# Reading a Minibinder Interface on a PIN Domain, Swap by Swap

The target is a PIN domain-containing protein from the cyanobacterium Chamaesiphon, and the binder is a 90-residue minibinder. The chemical problem is a mostly greasy surface with a few polar and charged groups set into it. A binder has to cover the greasy part with well-fitting side chains, yet still give those polar groups suitable partners.

Target sequence: MKILIDAQCFLWWFVEPDRLSAPTIAAISDETNSIWFSVASVCELTIKVSLGTLSLPEPIDSYLASRMKKLRAQFLDIRADQVLKLAMLPLDRFDLILLTQARVEGMTLVTANPDLADRDVEILLNESDEGNTQRMSVSQRARSELASSKSLNR

Starting binder sequence: GKEELEELIKEVRSMFNLLAKRLEKKDAEKHAKDFDKIRDKYREKVAKVKNPKQFRKVLQAFLEDMLRFLQRVLAVLMKKEGFEIKVDNN

The two are predicted to dock like this:
């Protein structure tokens, strides 16, 4: 199958693989699956590095090149038909772009964000038994702190 | 309204500046001019907005143009590493 992985699962694969669930590891490890990483997720990483909320061990172009090669992943480009509504871009809106891309491209979205739901998208939620009561990703914590209104995610 | 556009401009500029450190000088200068053109285009459009529905349309178009802009910059960066990112032909 084609899987679209979010920025948090991408980072955890290389830095904190113990945060990934067995189903997530199985999906990424299965060589019959094609792995996709969105340009939207690259933008998410880039803004977080520029704001100082994320630190990478090397410049972002070198980081991406080496990790994308190790995953045998492909970049998923953003197209106009994937952006259908006005979206204001607080940092946490990248997840909405990923949902739309997965729907349009027929991909399974692999995500650490438990707030994502869509009837038309197959979602593989990365859940950790060790963190189920206090489970918040860095992305979710940052989104929660930056957003002043109720989440638009359902 | 206008304050929201300016916040988004600042965010995209920060992203561009981080990427531009990795570009050759000529590419960085070219894309900086492209950023300025998009920024000025949407500042002008927002100044003419008369209601919230028009503002939302302008903001959506801004986000689309800025995402495509960043994708063009990333395409230049990642081509050197053997990756292809598809960009619009316009």
């Amino acid at each position: 199958m084609k899987i679209l992985i979010d920025a948090q699962c991408f980072l955890w694969w290389f830095v904190e693989p113990d945060r990934l669930s067995a189903p997530t590891i199985a999906a990424i490890s299965d060589e019959t699956n094609s792995i996709w990483f969105s340009v939207a997720s690259v933008c998410e990483l880039t803004i977080k590095v520029s704001l100082g909320t994320l630190s990478l061990p090397e410049p972002i172009d070198s980081y991406l090149a080496s990790r994308m090669k190790k995953l045998r992943a492909q970049f998923l480009d953003i197209r106009a038909d994937q952006v259908l509504k006005l979206a204001m871009l607080p940092l946490d809106r990248f997840d909405l772009i990923l949902l739309t891309q997965a729907r349009v491209e027929g991909m399974t979205l692999v995500t650490a964000n438990p707030d994502l739901a869509d009837r038309d998208v197959e979602i593989l939620l990365n859940e950790s038994d060790e963190g189920n009561t206090q489970r918040m990703s860095v992305s979710q914590r940052a989104r929660s702190e930056l957003a002043s209104s109720k989440s638009l995610n359902r | 309204g206008k304050e929201e556009l300016e916040e988004l401009i600042k965010e995209v500029r920060s992203m561009f500046n981080l990427l531009a450190k990795r570009l050759e000088k000529k590419d960085a200068e070219k894309h900086a001019k492209d950023f300025d053109k998009i920024r000025d285009k949407y500042r002008e459009k927002v100044a003419k907005v008369k209601n919230p529905k028009q503002f939302r349309k302008v903001l959506q178009a801004f986000l689309e143009d800025m995402l495509r802009f960043l994708q063009r910059v990333l395409a230049v960066l990642m081509k050197k590493e053997g990756f292809e990112i598809k960009v619009d032909n316009n």

Every structure and every outcome here is computed by a structure prediction model; no assay has measured any of it, and whether any of these designs really binds is unknown.

The binder meets the target through its first and third helices and the loop after the third. In the starting design, binder L18, L63, L67, L74 and M78 cover greasy target residues such as V42, I60, I78 and L89. Binder R22 forms a salt bridge with target D61, and the side chain of binder Q71 hydrogen-bonds to the backbone of target I78. Each variant below is compared with the baseline, the best design so far.

## 1. L18G + L67F

Binding after L18G + L67F is predicted to be weaker, so the baseline stays as it is. L18, on helix 1, rests against target V49, S50 and I60. Glycine has no side chain, and G18 keeps only a marginal contact with I60. On helix 3, F67 does the reverse: where L67 meets target I78, the larger ring also reaches C43, L91 and I97. The likely reason for the net loss is that the new contacts don't make up for the greasy surface removed at 18, though the two swaps are not tested apart.

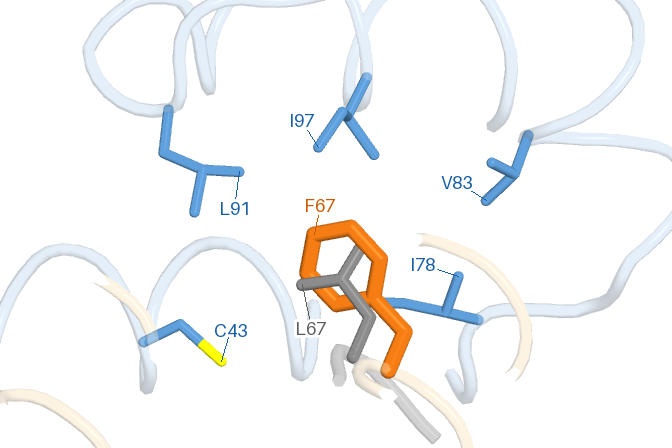
Close-up of binder L67F, with the old side chain in gray, the new one in orange, and target residues C43, I78, V83, L91 and I97 in blue. The close-ups each come from a single predicted structure, whose polar contacts are dashed; a bond that most other predictions lack is treated as absent in the text.

## 2. E4R + M15I

Given E4R + M15I, the model would expect binding that is much diminished, and neither swap is kept. Both residues are on helix 1. E4 lies at the edge, only just reaching target M88, while M15 sits against target C43, T46 and I47. The variant gets no reliable placement on the target, so there are no new contacts to compare. Isoleucine is as greasy as methionine but stiffer and differently shaped, which may suit this spot less well. The charge reversal at 4 could equally be to blame.

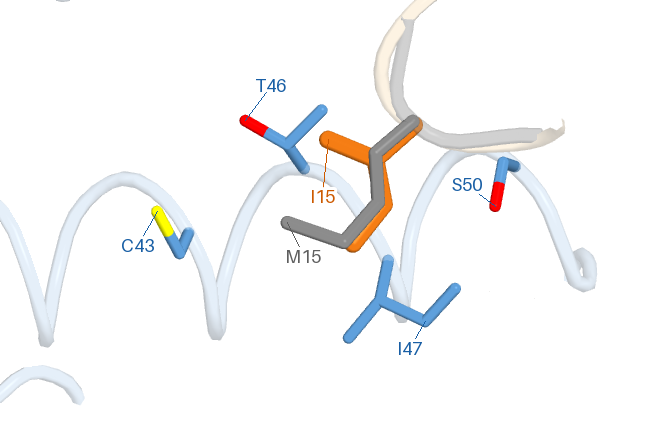
Close-up of binder M15I, laid onto the earlier design's pose, with target residues C43, T46, I47 and S50.

## 3. M15Y + R56E

The M15Y + R56E variant is predicted to bind the target much worse, and the baseline is unchanged. M15 again starts against target C43, T46 and I47, and R56, on helix 3, lies along target L86. With both replaced, the model can't settle on how the binder docks. Tyrosine is bulkier and more rigid than methionine, so crowding at 15 is a plausible cause. R56E also reverses a charge, and the pair can't be separated.

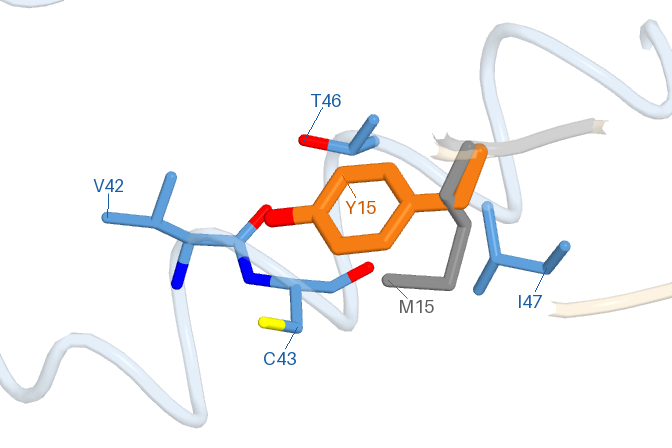
Close-up of binder M15Y, laid onto the earlier design's pose, with target residues V42, C43, T46 and I47.

## 4. E11A + R68F

Binding after E11A + R68F is predicted to be much weaker, so neither swap goes forward. Both positions look peripheral in the baseline: E11, on helix 1, makes slight contact with target I47 and L89, and R68, on helix 3, does the same with target A80. Even so, the variant yields no trustworthy docked structure. Such thin contacts don't explain so large a predicted loss.

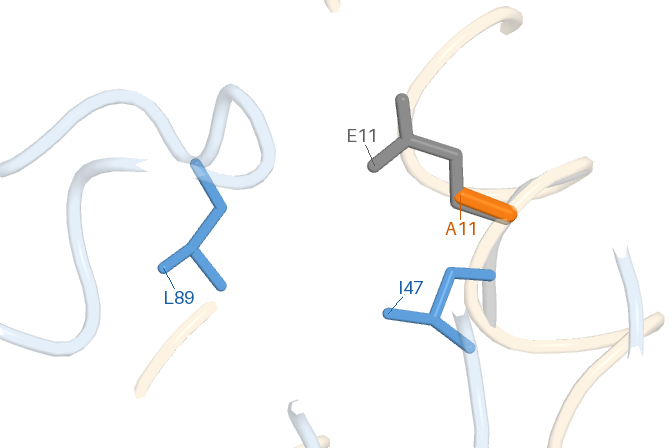
Close-up of binder E11A, laid onto the earlier design's pose, with target residues I47 and L89.

## 5. L63F + L74W

Given L63F + L74W, the model would expect binding that is improved, and both swaps join the baseline. Both positions are on helix 3. L74 touches only target V42; W74 keeps that contact, adds I60, D61 and L64, and hydrogen-bonds to target T46. F63 stays against target L89, gives up M88, and gains R93 and I97. Nearby, binder E81 picks up a salt bridge with target K69. The probable reason is that two large aromatic side chains cover more of this greasy surface than two leucines, though their shares are unknown.

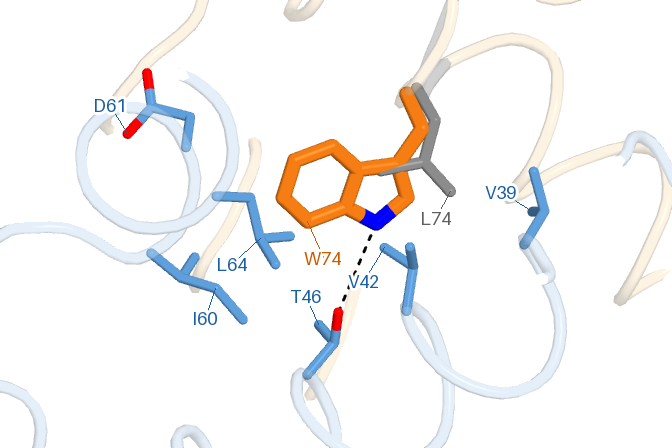
Close-up of binder L74W, with target residues V39, V42, T46, I60, D61 and L64.

## 6. L67M + I85V

The L67M + I85V variant is predicted to bind the target much worse, and the baseline holds. L67, on helix 3, sits against target C43 and I78. I85, in the loop after that helix, covers target V39 and F75. Both replacements are still greasy, and valine is just one carbon smaller than isoleucine, yet the model loses its confidence in where the binder sits. The contacts alone don't account for a drop this large.

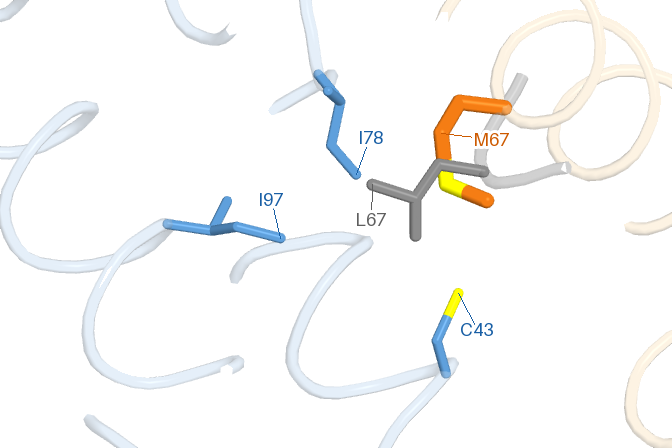
Close-up of binder L67M, with target residues C43, I78 and I97.

## 7. W74M + F83V

Binding after W74M + F83V is predicted to be much weaker, so W74 and F83 both stay. W74 spans target V42, I60, D61 and L64 and hydrogen-bonds to T46. F83, in the loop, covers target A65, M68, K69 and F75. The variant's placement is too uncertain to read contacts from. Both swaps trade an aromatic ring for a smaller side chain, and methionine can't replace the hydrogen bond to T46 either. Lost contact area is the likeliest explanation, without showing which position matters more.

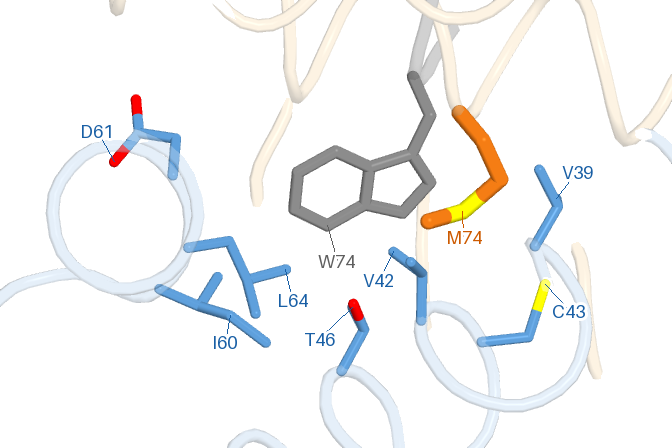
Close-up of binder W74M, with target residues V39, V42, C43, T46, I60, D61 and L64.

## 8. F63D + Q71V

Given F63D + Q71V, the model would expect binding that is much diminished, and the baseline does not change. F63 lies against target L89, R93 and I97. Q71, also on helix 3, touches target V39, D77 and I78, and its side chain hydrogen-bonds to the backbone of I78. Valine cannot make that bond, and aspartate brings a charge up to greasy L89 and I97. Either loss could contribute to the failure to find a dependable docked arrangement.

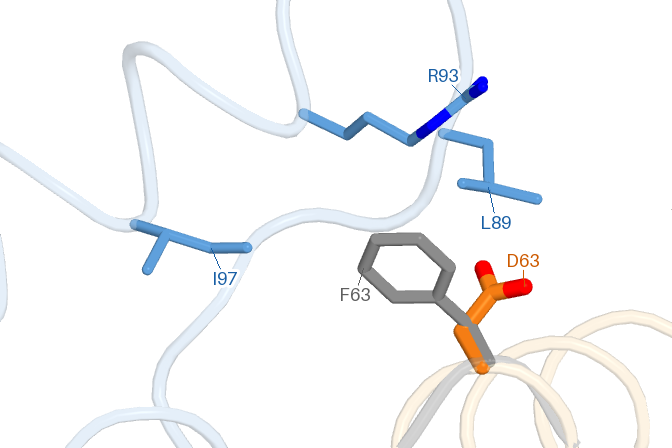
Close-up of binder F63D, laid onto the earlier design's pose, with target residues L89, R93 and I97.

## 9. L8V + F63S

The L8V + F63S variant is predicted to bind the target much worse, and neither swap is adopted. L8, on helix 1, rests against target L89, which F63 also touches from helix 3, along with R93 and I97. Valine is slightly smaller than leucine, whereas serine is both small and polar. The interface probably suffers from losing greasy surface around L89, but the model offers no firm pose to confirm it.

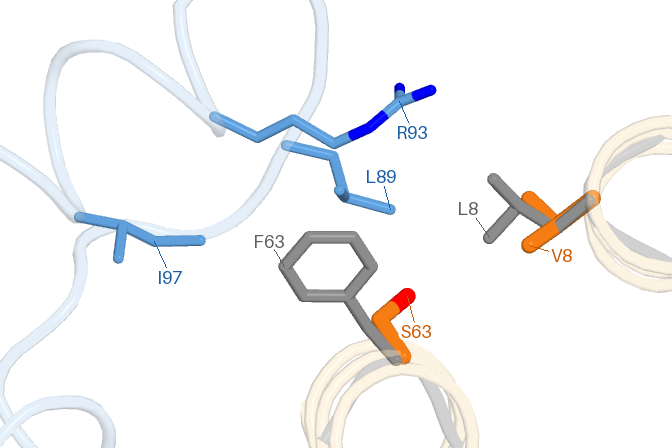
Close-up of binder L8V and F63S, laid onto the earlier design's pose, with target residues L89, R93 and I97.

## 10. M78S + K86E

Binding after M78S + K86E is predicted to be much weaker, and the baseline is kept. M78, near the end of helix 3, covers target D61, A65 and F75. K86, in the loop, makes only light contact with target D77. Serine gives up most of the greasy surface at 78, while K86E places a negative charge near an aspartate. Both changes look unfavorable, and with the docking left unresolved, neither can be singled out.

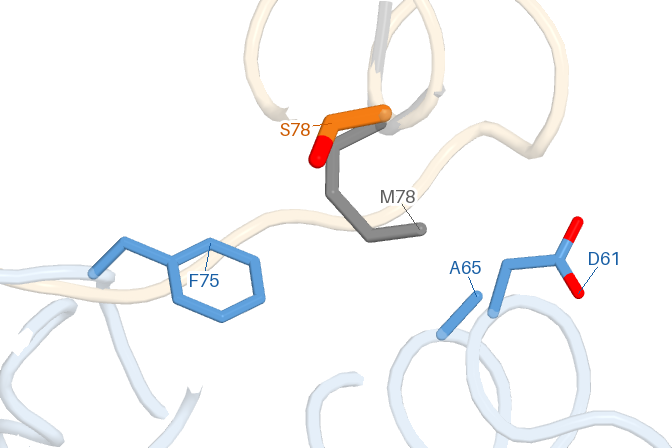
Close-up of binder M78S, laid onto the earlier design's pose, with target residues D61, A65 and F75.

## 11. E11K + V12F

Given E11K + V12F, the model would expect binding that is improved, and both swaps enter the baseline. On helix 1, E11 touches target I47 and forms a salt bridge with target R93; V12 has no steady contact. K11 loses the salt bridge but keeps I47 and reaches target L91. F12 now meets L91 too, as does binder L8, while binder L67 loses I78. The gain plausibly comes from the extra greasy contact around L91 outweighing the lost charge pair.

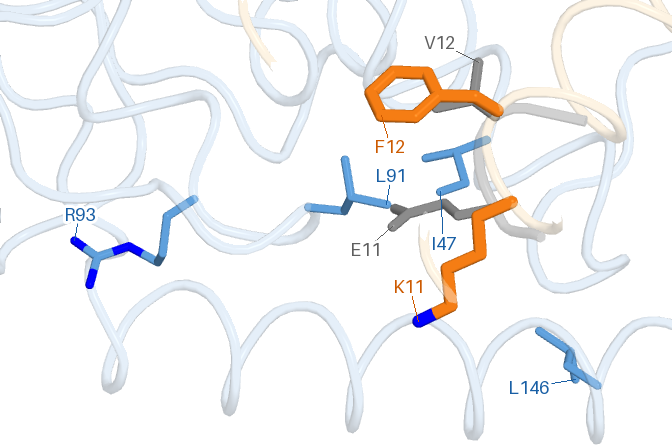
Close-up of binder E11K and V12F, with target residues I47, L91, R93 and L146.

## 12. E4K + F63L

The E4K + F63L variant is predicted to bind the target much worse, so E4 and F63 remain. E4 still only skims target M88, and F63 now lies against target L89 and L91. The variant has no settled position on the target. Leucine offers less surface than phenylalanine, but the starting design carried leucine at 63, so that swap alone seems a poor explanation for the scale of the loss. E4K reverses a charge, and the contacts don't show what that costs.

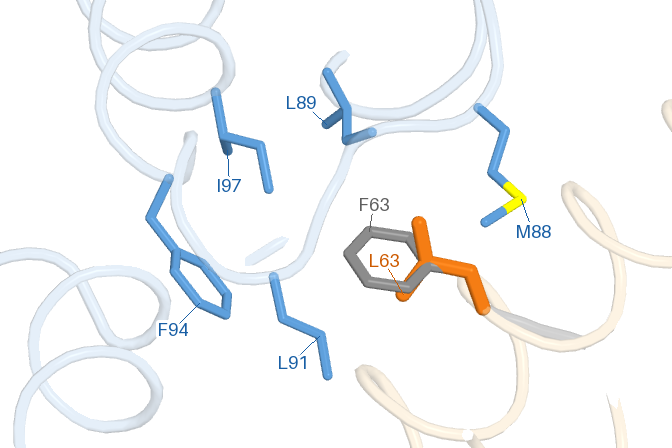
Close-up of binder F63L, laid onto the earlier design's pose, with target residues M88, L89, L91, F94 and I97.

## 13. F83K + K86H

Binding after F83K + K86H is predicted to be much weaker, and the baseline stands. F83 covers target A65, M68, K69 and F75, and K86 sits against target D77. The new pair leaves the model without a convincing docked structure. K83 would put a positive charge among greasy residues and close to target K69, a likely source of trouble. Histidine at 86 may also weaken the pairing of opposite charges with D77.

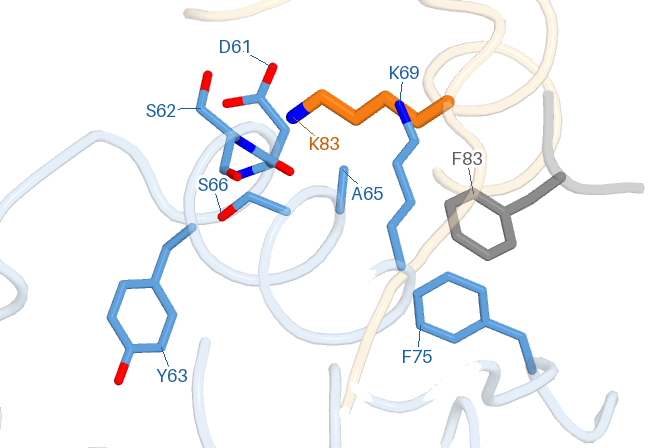
Close-up of binder F83K, laid onto the earlier design's pose, with target residues D61, S62, Y63, A65, S66, K69 and F75.

## 14. R56Q + F83L

Given R56Q + F83L, the model would expect binding that is essentially unaltered, so the baseline is left alone. R56 has only a faint contact with target M88, and Q56 has an equally faint one with A87. L83 keeps target A65, K69 and F75 but gives up M68. Elsewhere, binder L67 regains I78 and binder R22 loses a hydrogen bond to target S62. The likely reason for so little change is that leucine is still greasy and large enough to cover most of what phenylalanine covers.

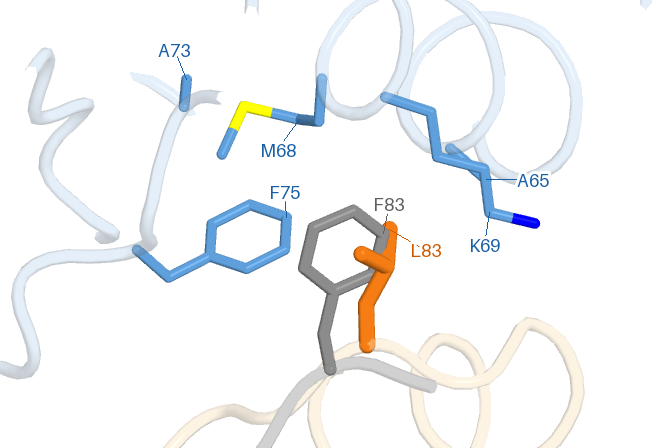
Close-up of binder F83L, with target residues A65, M68, K69, A73 and F75.

## 15. M15A + E64I

The M15A + E64I variant is predicted to bind the target better, and both swaps are carried forward. A15 gives up target C43 but keeps T46 and I47, and its backbone hydrogen-bonds to target S50. The side chain of neighboring binder S14 now bonds to the backbone of S50. On helix 3, E64 touches target L84, while I64 meets V83 and L86. Binder F12 moves from L91 to I47, and binder L59 takes up L91. Part of the gain may come from replacing a charge with a greasy side chain beside greasy residues, but the swap at 15 is not isolated from it.

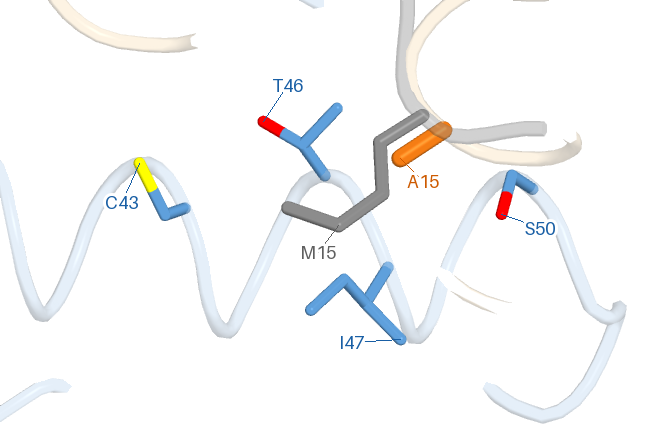
Close-up of binder M15A, with target residues C43, T46, I47 and S50.

## 16. S14W + L77N

Binding after S14W + L77N is predicted to be weaker, and the baseline keeps S14 and L77. The side chain of S14 hydrogen-bonds to both the backbone and the side chain of target S50. W14 has neither bond and instead lies against S50 and L51. On helix 3, N77 stays against target D61 and adds a hydrogen bond to it. Meanwhile, the A15 backbone loses its bond to S50, and W74 loses its bond to T46. The lost hydrogen bonds probably outweigh what the tryptophan and asparagine add.

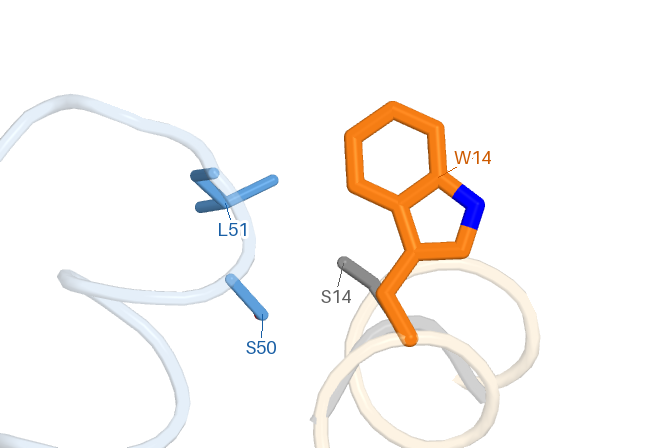
Close-up of binder S14W, with target residues S50 and L51.

## 17. L19Y + R68I

Given L19Y + R68I, the model would expect binding that is about the same, and neither swap is taken up. L19, on helix 1, rests against target T46; Y19 does too, and adds a hydrogen bond to it. On helix 3, I68 keeps the contact R68 has with target I78. Yet W74 loses its own bond to T46, and the A15 backbone loses its bond to S50. New and lost bonds may roughly cancel.

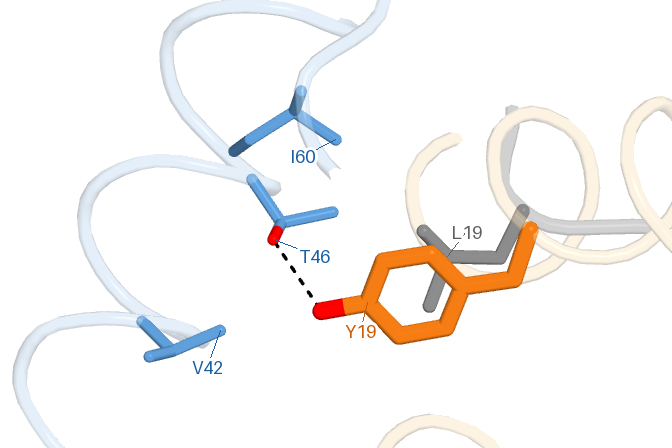
Close-up of binder L19Y, with target residues V42, T46 and I60.

## The best design and what this target wants

The best design overall is the M15A + E64I variant, which also carries L63F, L74W, E11K and V12F. Its binding is predicted to be much stronger than the starting design's.

Final binder sequence: GKEELEELIKKFRSAFNLLAKRLEKKDAEKHAKDFDKIRDKYREKVAKVKNPKQFRKVLQAFFIDMLRFLQRVWAVLMKKEGFEIKVDNN

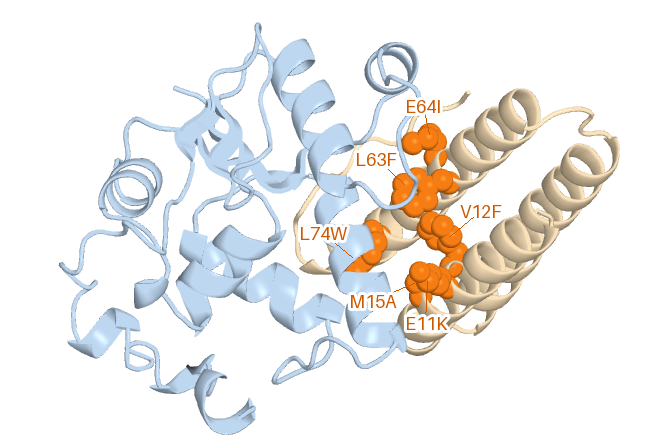
The whole final complex, with the target in pale blue, the binder in pale orange, and the side chains that differ from the start as orange spheres.

The predictions favor a binder that presents broad greasy side chains from helix 3. Tryptophan at 74 spans target V42, I60, D61 and L64 and bonds to T46, while phenylalanine at 63 covers L91 and F94. Both arrived together, and the variants that shrink them or make them polar all do much worse, though always with a second swap. Leucine at 67 and methionine at 78 also look worth keeping, with the same caution. At 64, isoleucine suits greasy V83 and L86.

Helix 1 wants finer fitting. Phenylalanine at 12 and leucine at 8 add greasy contact. Position 15 accepts alanine, whereas isoleucine and tyrosine both appear in failed pairs. Serine at 14 is favored for its bonds to target S50, and arginine at 22, never varied here, pairs with D61. Glutamine at 71 bonds to the backbone of I78.

In the loop, position 83 wants a large greasy side chain: phenylalanine and leucine fare about equally, while valine and lysine appear only in much weaker variants. Isoleucine at 85 covers V39 and F75.

The predictions advise against charge or small polar groups at greasy positions, a negative charge near D77, and bulk at 14 that costs the bonds to S50. Positive charge at 4 is suspect too, since both variants carrying it fail, for reasons the contacts don't reveal. Because every variant changes two residues, these lessons are best treated as leads to test one swap at a time.